How does an antibody grip a surface where greasy leucine, valine and proline side chains lie among positive charges and polar amides? Burying the first kind releases water, while burying the others is costly unless they find partners. That is the problem posed by this largely helical site on a response regulatory domain-containing protein from unclassified Acidobacteriota.

Target sequence: MEKQQPRFLAAVQDLLFVAKITAAAKRVGVAVEFVSEENRLLEKTEFSPSVVILDFNNSQFDPIALVRKLKAKPPQRQVQIIGYLSHVQQDLNREAHKAGCDLVLPRSVFSKNLDELLRQRSCHLPSSDSPGCLPDTVHDGRDQ

Starting antibody Fv: VH: QVQLQESGPGLVAPSQSLSITCTVSGFSLTDYDVNWVRQPPGKGLEWLGMISDGGSTAYNSALKSRLSISKDNSKSQVFLKMNSLHTDDTARYYCARDYHRFLGYWGQGTTLTVSS VL: DIVLTQSPASLSASVGETVTITCRASGNVFKQLAWYQQKQGKSPQLLVYYVFLLADGVPSRFSGSGSGTQYSLKINSLQPEDFGSYYCQHTSDFPYTFGGGTKLEIK

Predicted starting complex, target first:
Amino acid sequence: MEKQQPRFLAAVQDLLFVAKITAAAKRVGVAVEFVSEENRLLEKTEFSPSVVILDFNNSQFDPIALVRKLKAKPPQRQVQIIGYLSHVQQDLNREAHKAGCDLVLPRSVFSKNLDELLRQRSCHLPSSDSPGCLPDTVHDGRDQ
Amino acid sequence: QVQLQESGPGLVAPSQSLSITCTVSGFSLTDYDVNWVRQPPGKGLEWLGMISDGGSTAYNSALKSRLSISKDNSKSQVFLKMNSLHTDDTARYYCARDYHRFLGYWGQGTTLTVSS
Amino acid sequence: DIVLTQSPASLSASVGETVTITCRASGNVFKQLAWYQQKQGKSPQLLVYYVFLLADGVPSRFSGSGSGTQYSLKINSLQPEDFGSYYCQHTSDFPYTFGGGTKLEIK
Repeated sequence: MEKQQPRFLAAVQDLLFVAKITAAAKRVGVAVEFVSEENRLLEKTEFSPSVVILDFNNSQFDPIALVRKLKAKPPQRQVQIIGYLSHVQQDLNREAHKAGCDLVLPRSVFSKNLDELLRQRSCHLPSSDSPGCLPDTVHDGRDQ
Repeated sequence: QVQLQESGPGLVAPSQSLSITCTVSGFSLTDYDVNWVRQPPGKGLEWLGMISDGGSTAYNSALKSRLSISKDNSKSQVFLKMNSLHTDDTARYYCARDYHRFLGYWGQGTTLTVSS
Repeated sequence: DIVLTQSPASLSASVGETVTITCRASGNVFKQLAWYQQKQGKSPQLLVYYVFLLADGVPSRFSGSGSGTQYSLKINSLQPEDFGSYYCQHTSDFPYTFGGGTKLEIK
């Protein structure tokens, strides 16, 4: 009855990227929810496996603090965080990874690969097989 | 169509200086970084340095005292200069254009032989 | 400086086999890591960037993985055109560095 697909959540306000993400989500066949408030995002990720898209230049969030809060949850609640930022922000890129962000890309790389980034993560089904999913965090004998 | 072409002296004596020119087409040097990489015969790749779209440079730590990278945006040329050549500097020298902070487009390379 | 150590240094395999090449970094490269293929007598070509993103025109039988200091390139179902040398590279900070290379030979 209920699908085991992870929730796709986006902390993105830039209208160009909202349009790009919406179009890519439609092409891939996933639903993406856009969230404008930190507490709302934390609530939505509390009990479900989630993929969070984070614009590190979004002025409504402290992105490093948000990454830390999202990653403070127990490992059995899998939250993957894909962030993007300006290509000149290498210090911020390093800080984001240290805080626990799973992938941080320049805006142009994120935009170019958006369909594939969504497709690779659309098959997060912990209790069933899903053909065509690419394992990017496969752990031998460890429960993800 | 992005193209890069290296040209250099081919053969140089030890202690002399090297100058290699990278001539580019299909893009503007004001929009992309250019990197220099060398490969000694039968050996691996060694990054030498880069010049950014804005003209900032960075260099291989071991070679920094001997290297200089510059460019002329209006001529679509990037220059690699290396002083005090050793026989160990014998290699194929490449220039390569940036692709999302990696080296996506390479020239054919030019061979430098340092021999007495 | 970050040192990238590739293993194995050389590898023999048959067409149709699956091979994996590893790249270990002396410090965290924050997934700013690429793989290059170089065929005999040719310039290197970008194969994979940001660990797992395929460069344009690269077949899906190539895949990359890893994080922190440990990275891998996997080639499924080897084809004759896949034989050559493979290099990892990081761009997480200056200076950029390459791994020592892995030569993949036909068995």

Residues are numbered sequentially along each chain. Every structure and binding change here is a computed prediction, unconfirmed by measurement.

## Heavy-chain 99 and light-chain 49

We begin with serine in place of heavy-chain Tyr99, which grazes target Lys112, and asparagine in place of light-chain Tyr49, which lies against target Val109 and hydrogen-bonds to Asn113. Is predicted binding lower or higher?

Result: Much lower, with no reliable bound structure. Both replacements may be too short, but we cannot separate their effects.

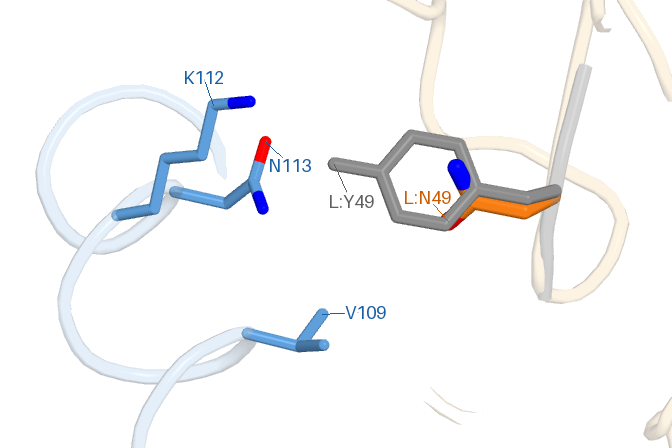
Asparagine in place of light-chain Tyr49 near target Val109, Lys112 and Asn113, with old side chains gray, new ones orange and the target blue. Dashes in these pictures mark polar contacts in a single prediction; the description keeps to bonds found in a majority of the models.

## Light-chain 30 and 50

Take leucine in place of light-chain Phe30, which rests on target Arg94, His97 and Lys98, and methionine in place of light-chain Tyr50, which covers target Leu105, Pro106 and Val109. What happens to predicted binding?

Result: A large reduction, and the antibody's placement becomes uncertain. Either lost ring could be responsible.

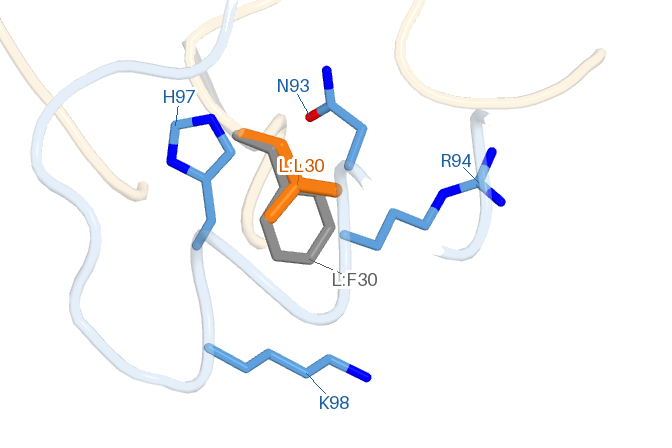
Leucine at light-chain 30, overlaid on the earlier pose, near target Arg94, His97 and Lys98.

## Heavy-chain 100 and light-chain 52

Now consider tyrosine in place of heavy-chain His100, which hydrogen-bonds to target Ser108 and touches Val109, with leucine in place of light-chain Phe52, which meets target Leu103, Leu117 and Gln120. Is affinity predicted to be lost or gained?

Result: Gained, and both swaps enter the working design. Tyr100 gives up the hydrogen bond but presses against target Ser108, Val109 and now Lys112, while Leu52 only brushes Gln120. The larger ring's reach may help, though neither swap is tested alone.

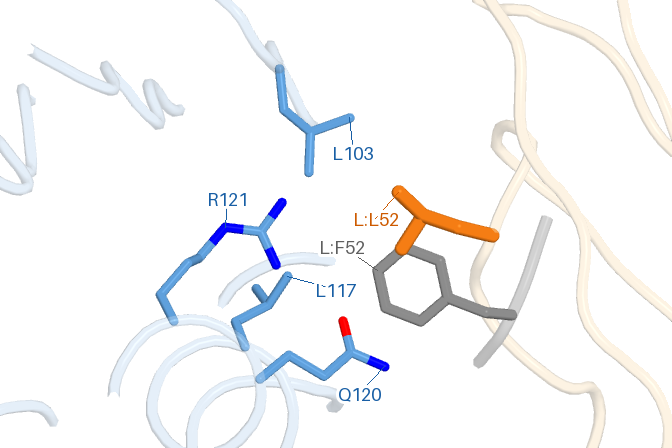
Leucine at light-chain 52 near target Leu103, Leu117 and Gln120.

## Glycine at light-chain 93

Light-chain Asp93 forms a salt bridge with target Arg94. Is glycine in place of Asp93 predicted to damage binding?

Result: It is, severely, and no convincing complex emerges. Glycine removes the arginine's charge partner and may also loosen the loop.

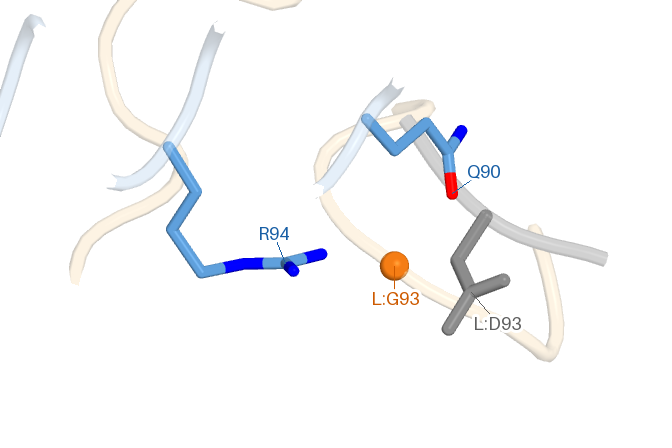
Glycine at light-chain 93 near target Gln90 and Arg94.

## Arginine at light-chain 93

Does arginine in place of light-chain Asp93, the same partner of target Arg94, enhance predicted affinity?

Result: No, it is greatly diminished, with no dependable pose. Like charges may repel, but since glycine also fares badly, losing the acid could be explanation enough.

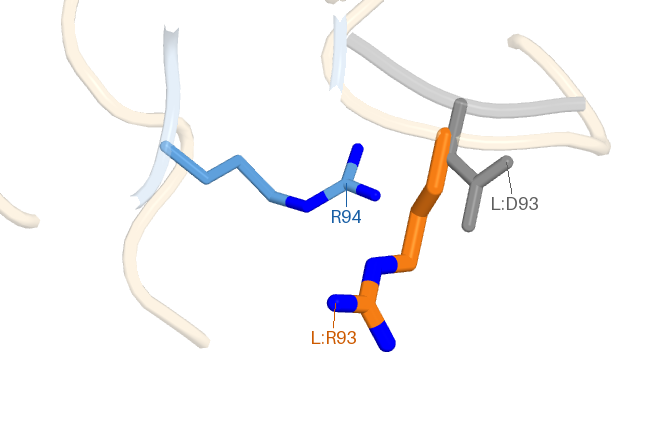
Arginine at light-chain 93 near target Arg94.

## Light-chain 31 and 32

Light-chain Lys31 leans on target His97 and hydrogen-bonds to the Asp102 backbone; light-chain Gln32 hydrogen-bonds to target Gln90 and Asn93. With isoleucine in place of Lys31 and asparagine in place of Gln32, is predicted binding lower or higher?

Result: Far lower, and the binding mode is unresolved. Isoleucine's side chain cannot hydrogen-bond and asparagine is a carbon shorter, so either could break these links.

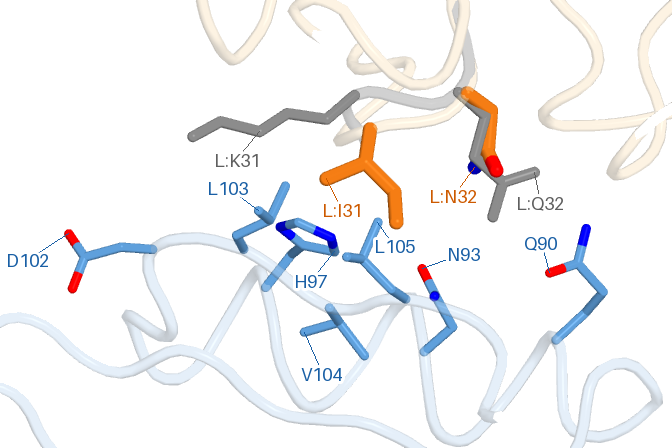
Isoleucine and asparagine at light-chain 31 and 32, overlaid on the earlier pose, near target Gln90, Asn93, His97 and Asp102.

## Light-chain 30

Return to leucine in place of light-chain Phe30, the ring on target Arg94, His97 and Lys98. What is the predicted outcome of this swap alone?

Result: A reduction, though not a drastic one. Leucine keeps Arg94, His97 and a backbone hydrogen bond to His97, but misses Lys98. Heavy-chain Arg101 regains a hydrogen bond to the target His87 backbone, without offsetting the loss. A broad ring probably covers these long side chains better.

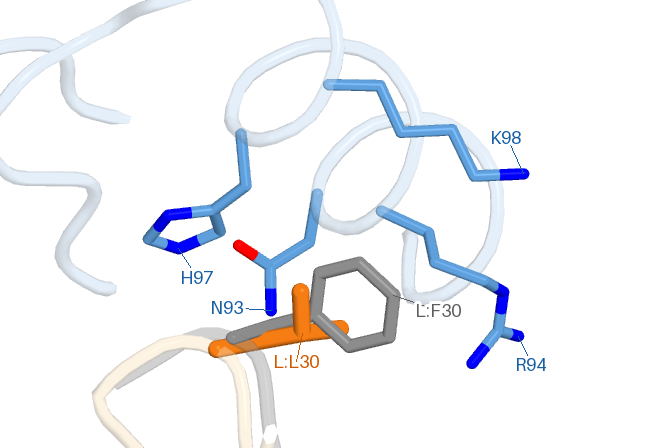
Leucine at light-chain 30 near target Arg94, His97 and Lys98.

## Heavy-chain 101 and light-chain 52

Next comes tyrosine in place of heavy-chain Arg101, which sits against target Gln90, and glutamine in place of light-chain Leu52, which skims target Gln120. Does the modelled design lose or gain affinity?

Result: It loses heavily and cannot be placed with confidence. Such modest contacts do not explain so large a drop.

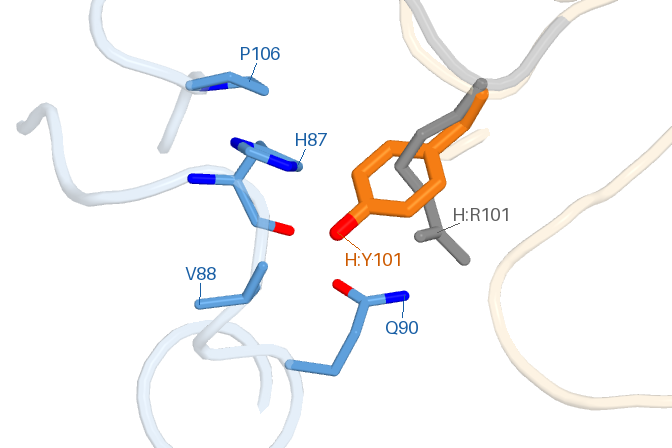
Tyrosine at heavy-chain 101, overlaid on the earlier pose, near target His87, Val88 and Gln90.

## Light-chain 53

Light-chain Leu53 nestles against target Leu105 and Asn113. Should we expect asparagine in place of Leu53 to damage binding?

Result: Yes, predicted binding suffers badly, leaving no trustworthy structure. Asparagine is similar in size, so the likely trouble is a polar amide against greasy Leu105.

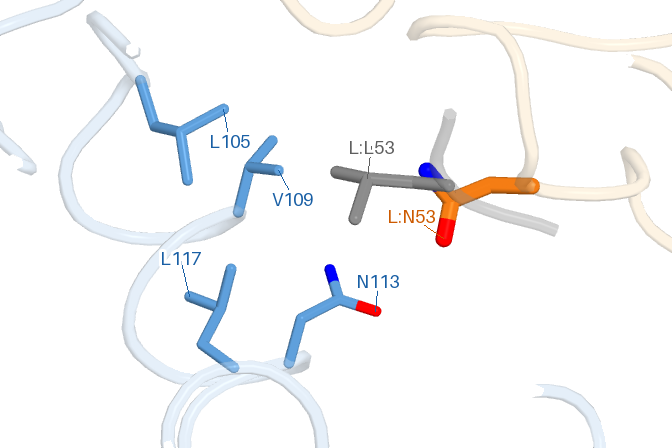
Asparagine at light-chain 53 near target Leu105, Val109 and Asn113.

## Heavy-chain 100

Heavy-chain Tyr100 spans target Ser108, Val109 and Lys112. Does asparagine in place of Tyr100 enhance computed affinity?

Result: No, it falls sharply, and the pose is in doubt. Both histidine and tyrosine support a bound structure, suggesting that a ring's surface matters more here than a polar group.

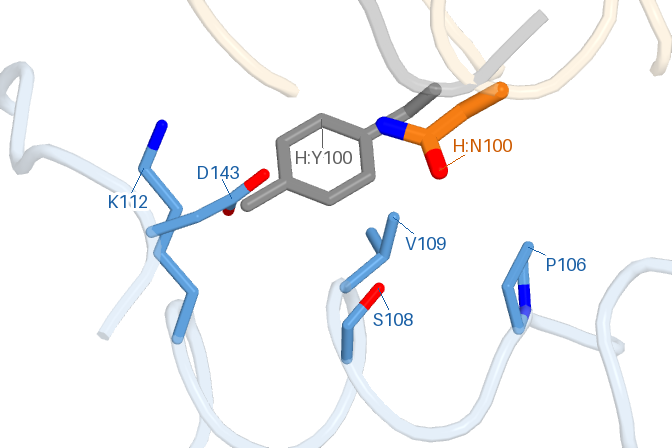
Asparagine at heavy-chain 100 near target Ser108, Val109 and Lys112.

## Light-chain 92

Light-chain Ser92 makes a backbone hydrogen bond with target Arg94. Is predicted binding lower or higher with aspartate in place of Ser92?

Result: Much higher, and the swap joins the working design. Asp92 keeps that bond, adds a backbone hydrogen bond with target Gln90, and forms a salt bridge to Arg94. The charge pairing probably outweighs the hydrogen bond that light-chain Gln32 loses to target Asn93.

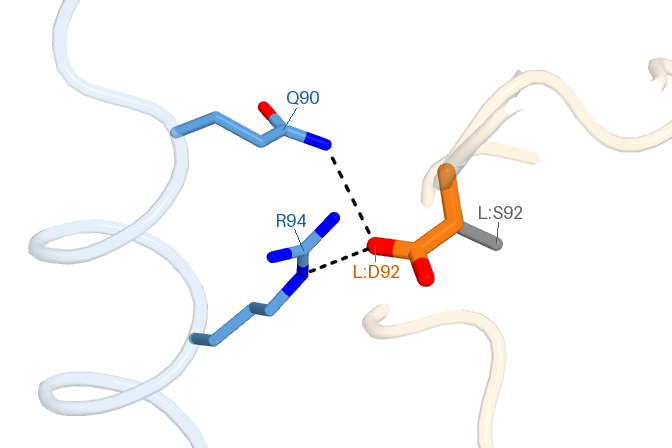
Aspartate at light-chain 92 near target Gln90 and Arg94.

## Light-chain 49 and 50

Try phenylalanine in place of light-chain Tyr49, which hydrogen-bonds to target Asn113, and lysine in place of light-chain Tyr50, which covers target Leu105, Pro106 and Val109. What is the predicted outcome?

Result: A steep reduction, with no credible complex. One swap removes a hydroxyl and the other brings charge to a nonpolar patch; either may be costly.

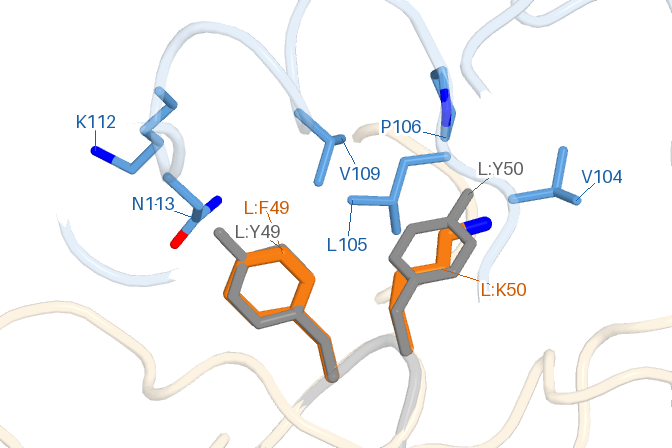
Phenylalanine and lysine at light-chain 49 and 50, overlaid on the earlier pose, near target Leu105, Pro106, Val109 and Asn113.

## Light-chain 50

With only methionine in place of light-chain Tyr50, over that same patch, is affinity predicted to be lost or gained?

Result: Lost, by a wide margin, and no firm pose remains. Being nonpolar is apparently not enough: target Pro106 and its neighbours seem to need a flat, rigid ring. This swap could also account for the earlier drop when it accompanies light-chain Leu30.

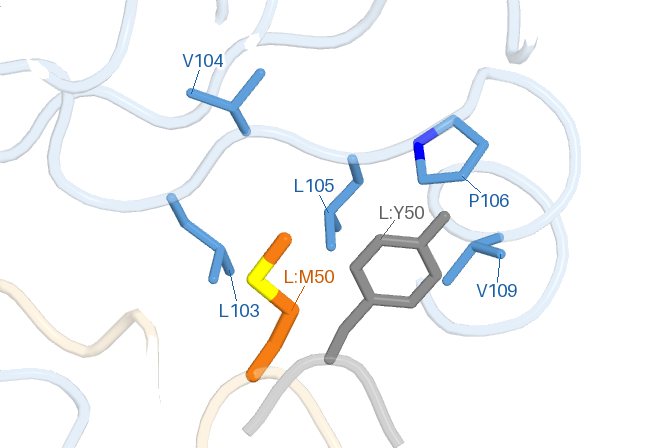
Methionine at light-chain 50 near target Leu105, Pro106 and Val109.

## Light-chain 91

Light-chain Thr91 scarcely reaches target Gln90. Is proline in place of Thr91 predicted to damage binding?

Result: It is, greatly. Proline makes no lasting target contact, the antibody shifts, and light-chain Asp92 loses its backbone hydrogen bonds with target Gln90 and Arg94. Proline's constrained backbone probably reshapes the loop.

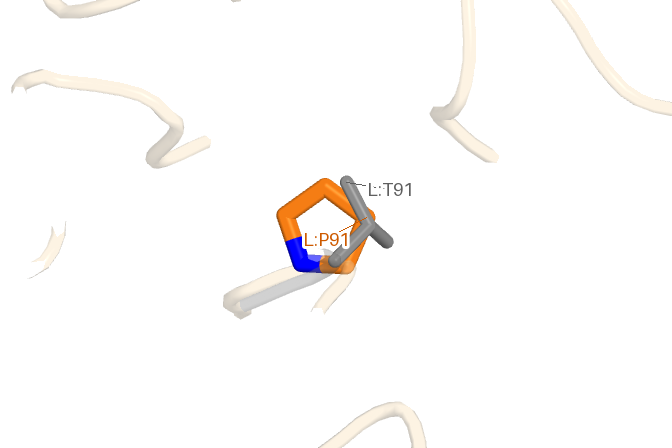
Proline in place of light-chain Thr91.

## Light-chain 56 and 93

Light-chain Asp56 forms a salt bridge with target Lys112, while light-chain Asp93 now only grazes target Arg94. Does asparagine in place of Asp56, with tryptophan in place of Asp93, enhance predicted affinity?

Result: No, it is much diminished, and the arrangement is uncertain. Removing two acids facing a basic surface probably hurts, and tryptophan's bulk may contribute.

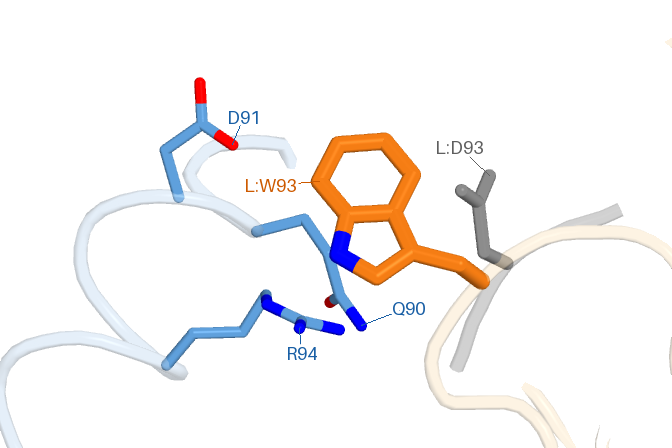
Tryptophan at light-chain 93 near target Gln90, Asp91 and Arg94.

## What this target asks for

The best design carries heavy-chain Tyr100 and light-chain Leu52 and Asp92. It is predicted to bind far better than the start, with a confidently modelled interface in which Leu52 rests on target Leu103.

Final sequence: VH: QVQLQESGPGLVAPSQSLSITCTVSGFSLTDYDVNWVRQPPGKGLEWLGMISDGGSTAYNSALKSRLSISKDNSKSQVFLKMNSLHTDDTARYYCARDYYRFLGYWGQGTTLTVSS VL: DIVLTQSPASLSASVGETVTITCRASGNVFKQLAWYQQKQGKSPQLLVYYVLLLADGVPSRFSGSGSGTQYSLKINSLQPEDFGSYYCQHTDDFPYTFGGGTKLEIK

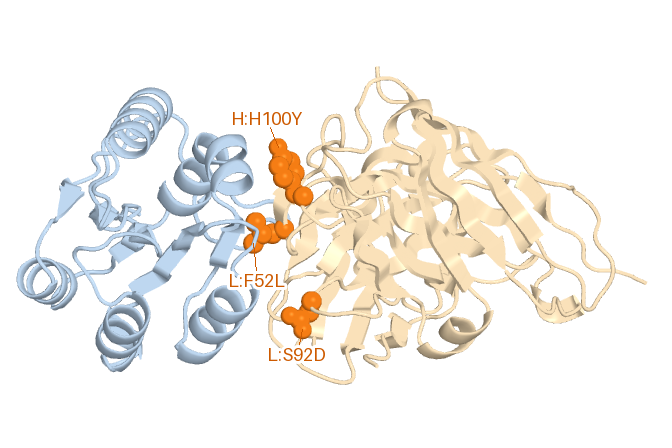
The whole final complex, with the target pale blue, the antibody pale orange and changed side chains as orange spheres.

The predictions favor aromatic rings at three positions: light-chain 50 over target Leu105, Pro106 and Val109; heavy-chain 100 over target Ser108, Val109 and Lys112; and light-chain 30 over target Arg94, His97 and Lys98. They also favor a nonpolar side chain at light-chain 53 and aspartates at light-chain 92 and 93, near target Arg94.

Light-chain Lys31, Gln32, Tyr49 and Asp56 supply further hydrogen bonds and a salt bridge, and look worth keeping, although they are changed only in paired swaps. The predictions argue against trading those three rings for smaller or flexible side chains, putting polar groups against target Leu105, removing acid near target Arg94, and placing proline at light-chain 91.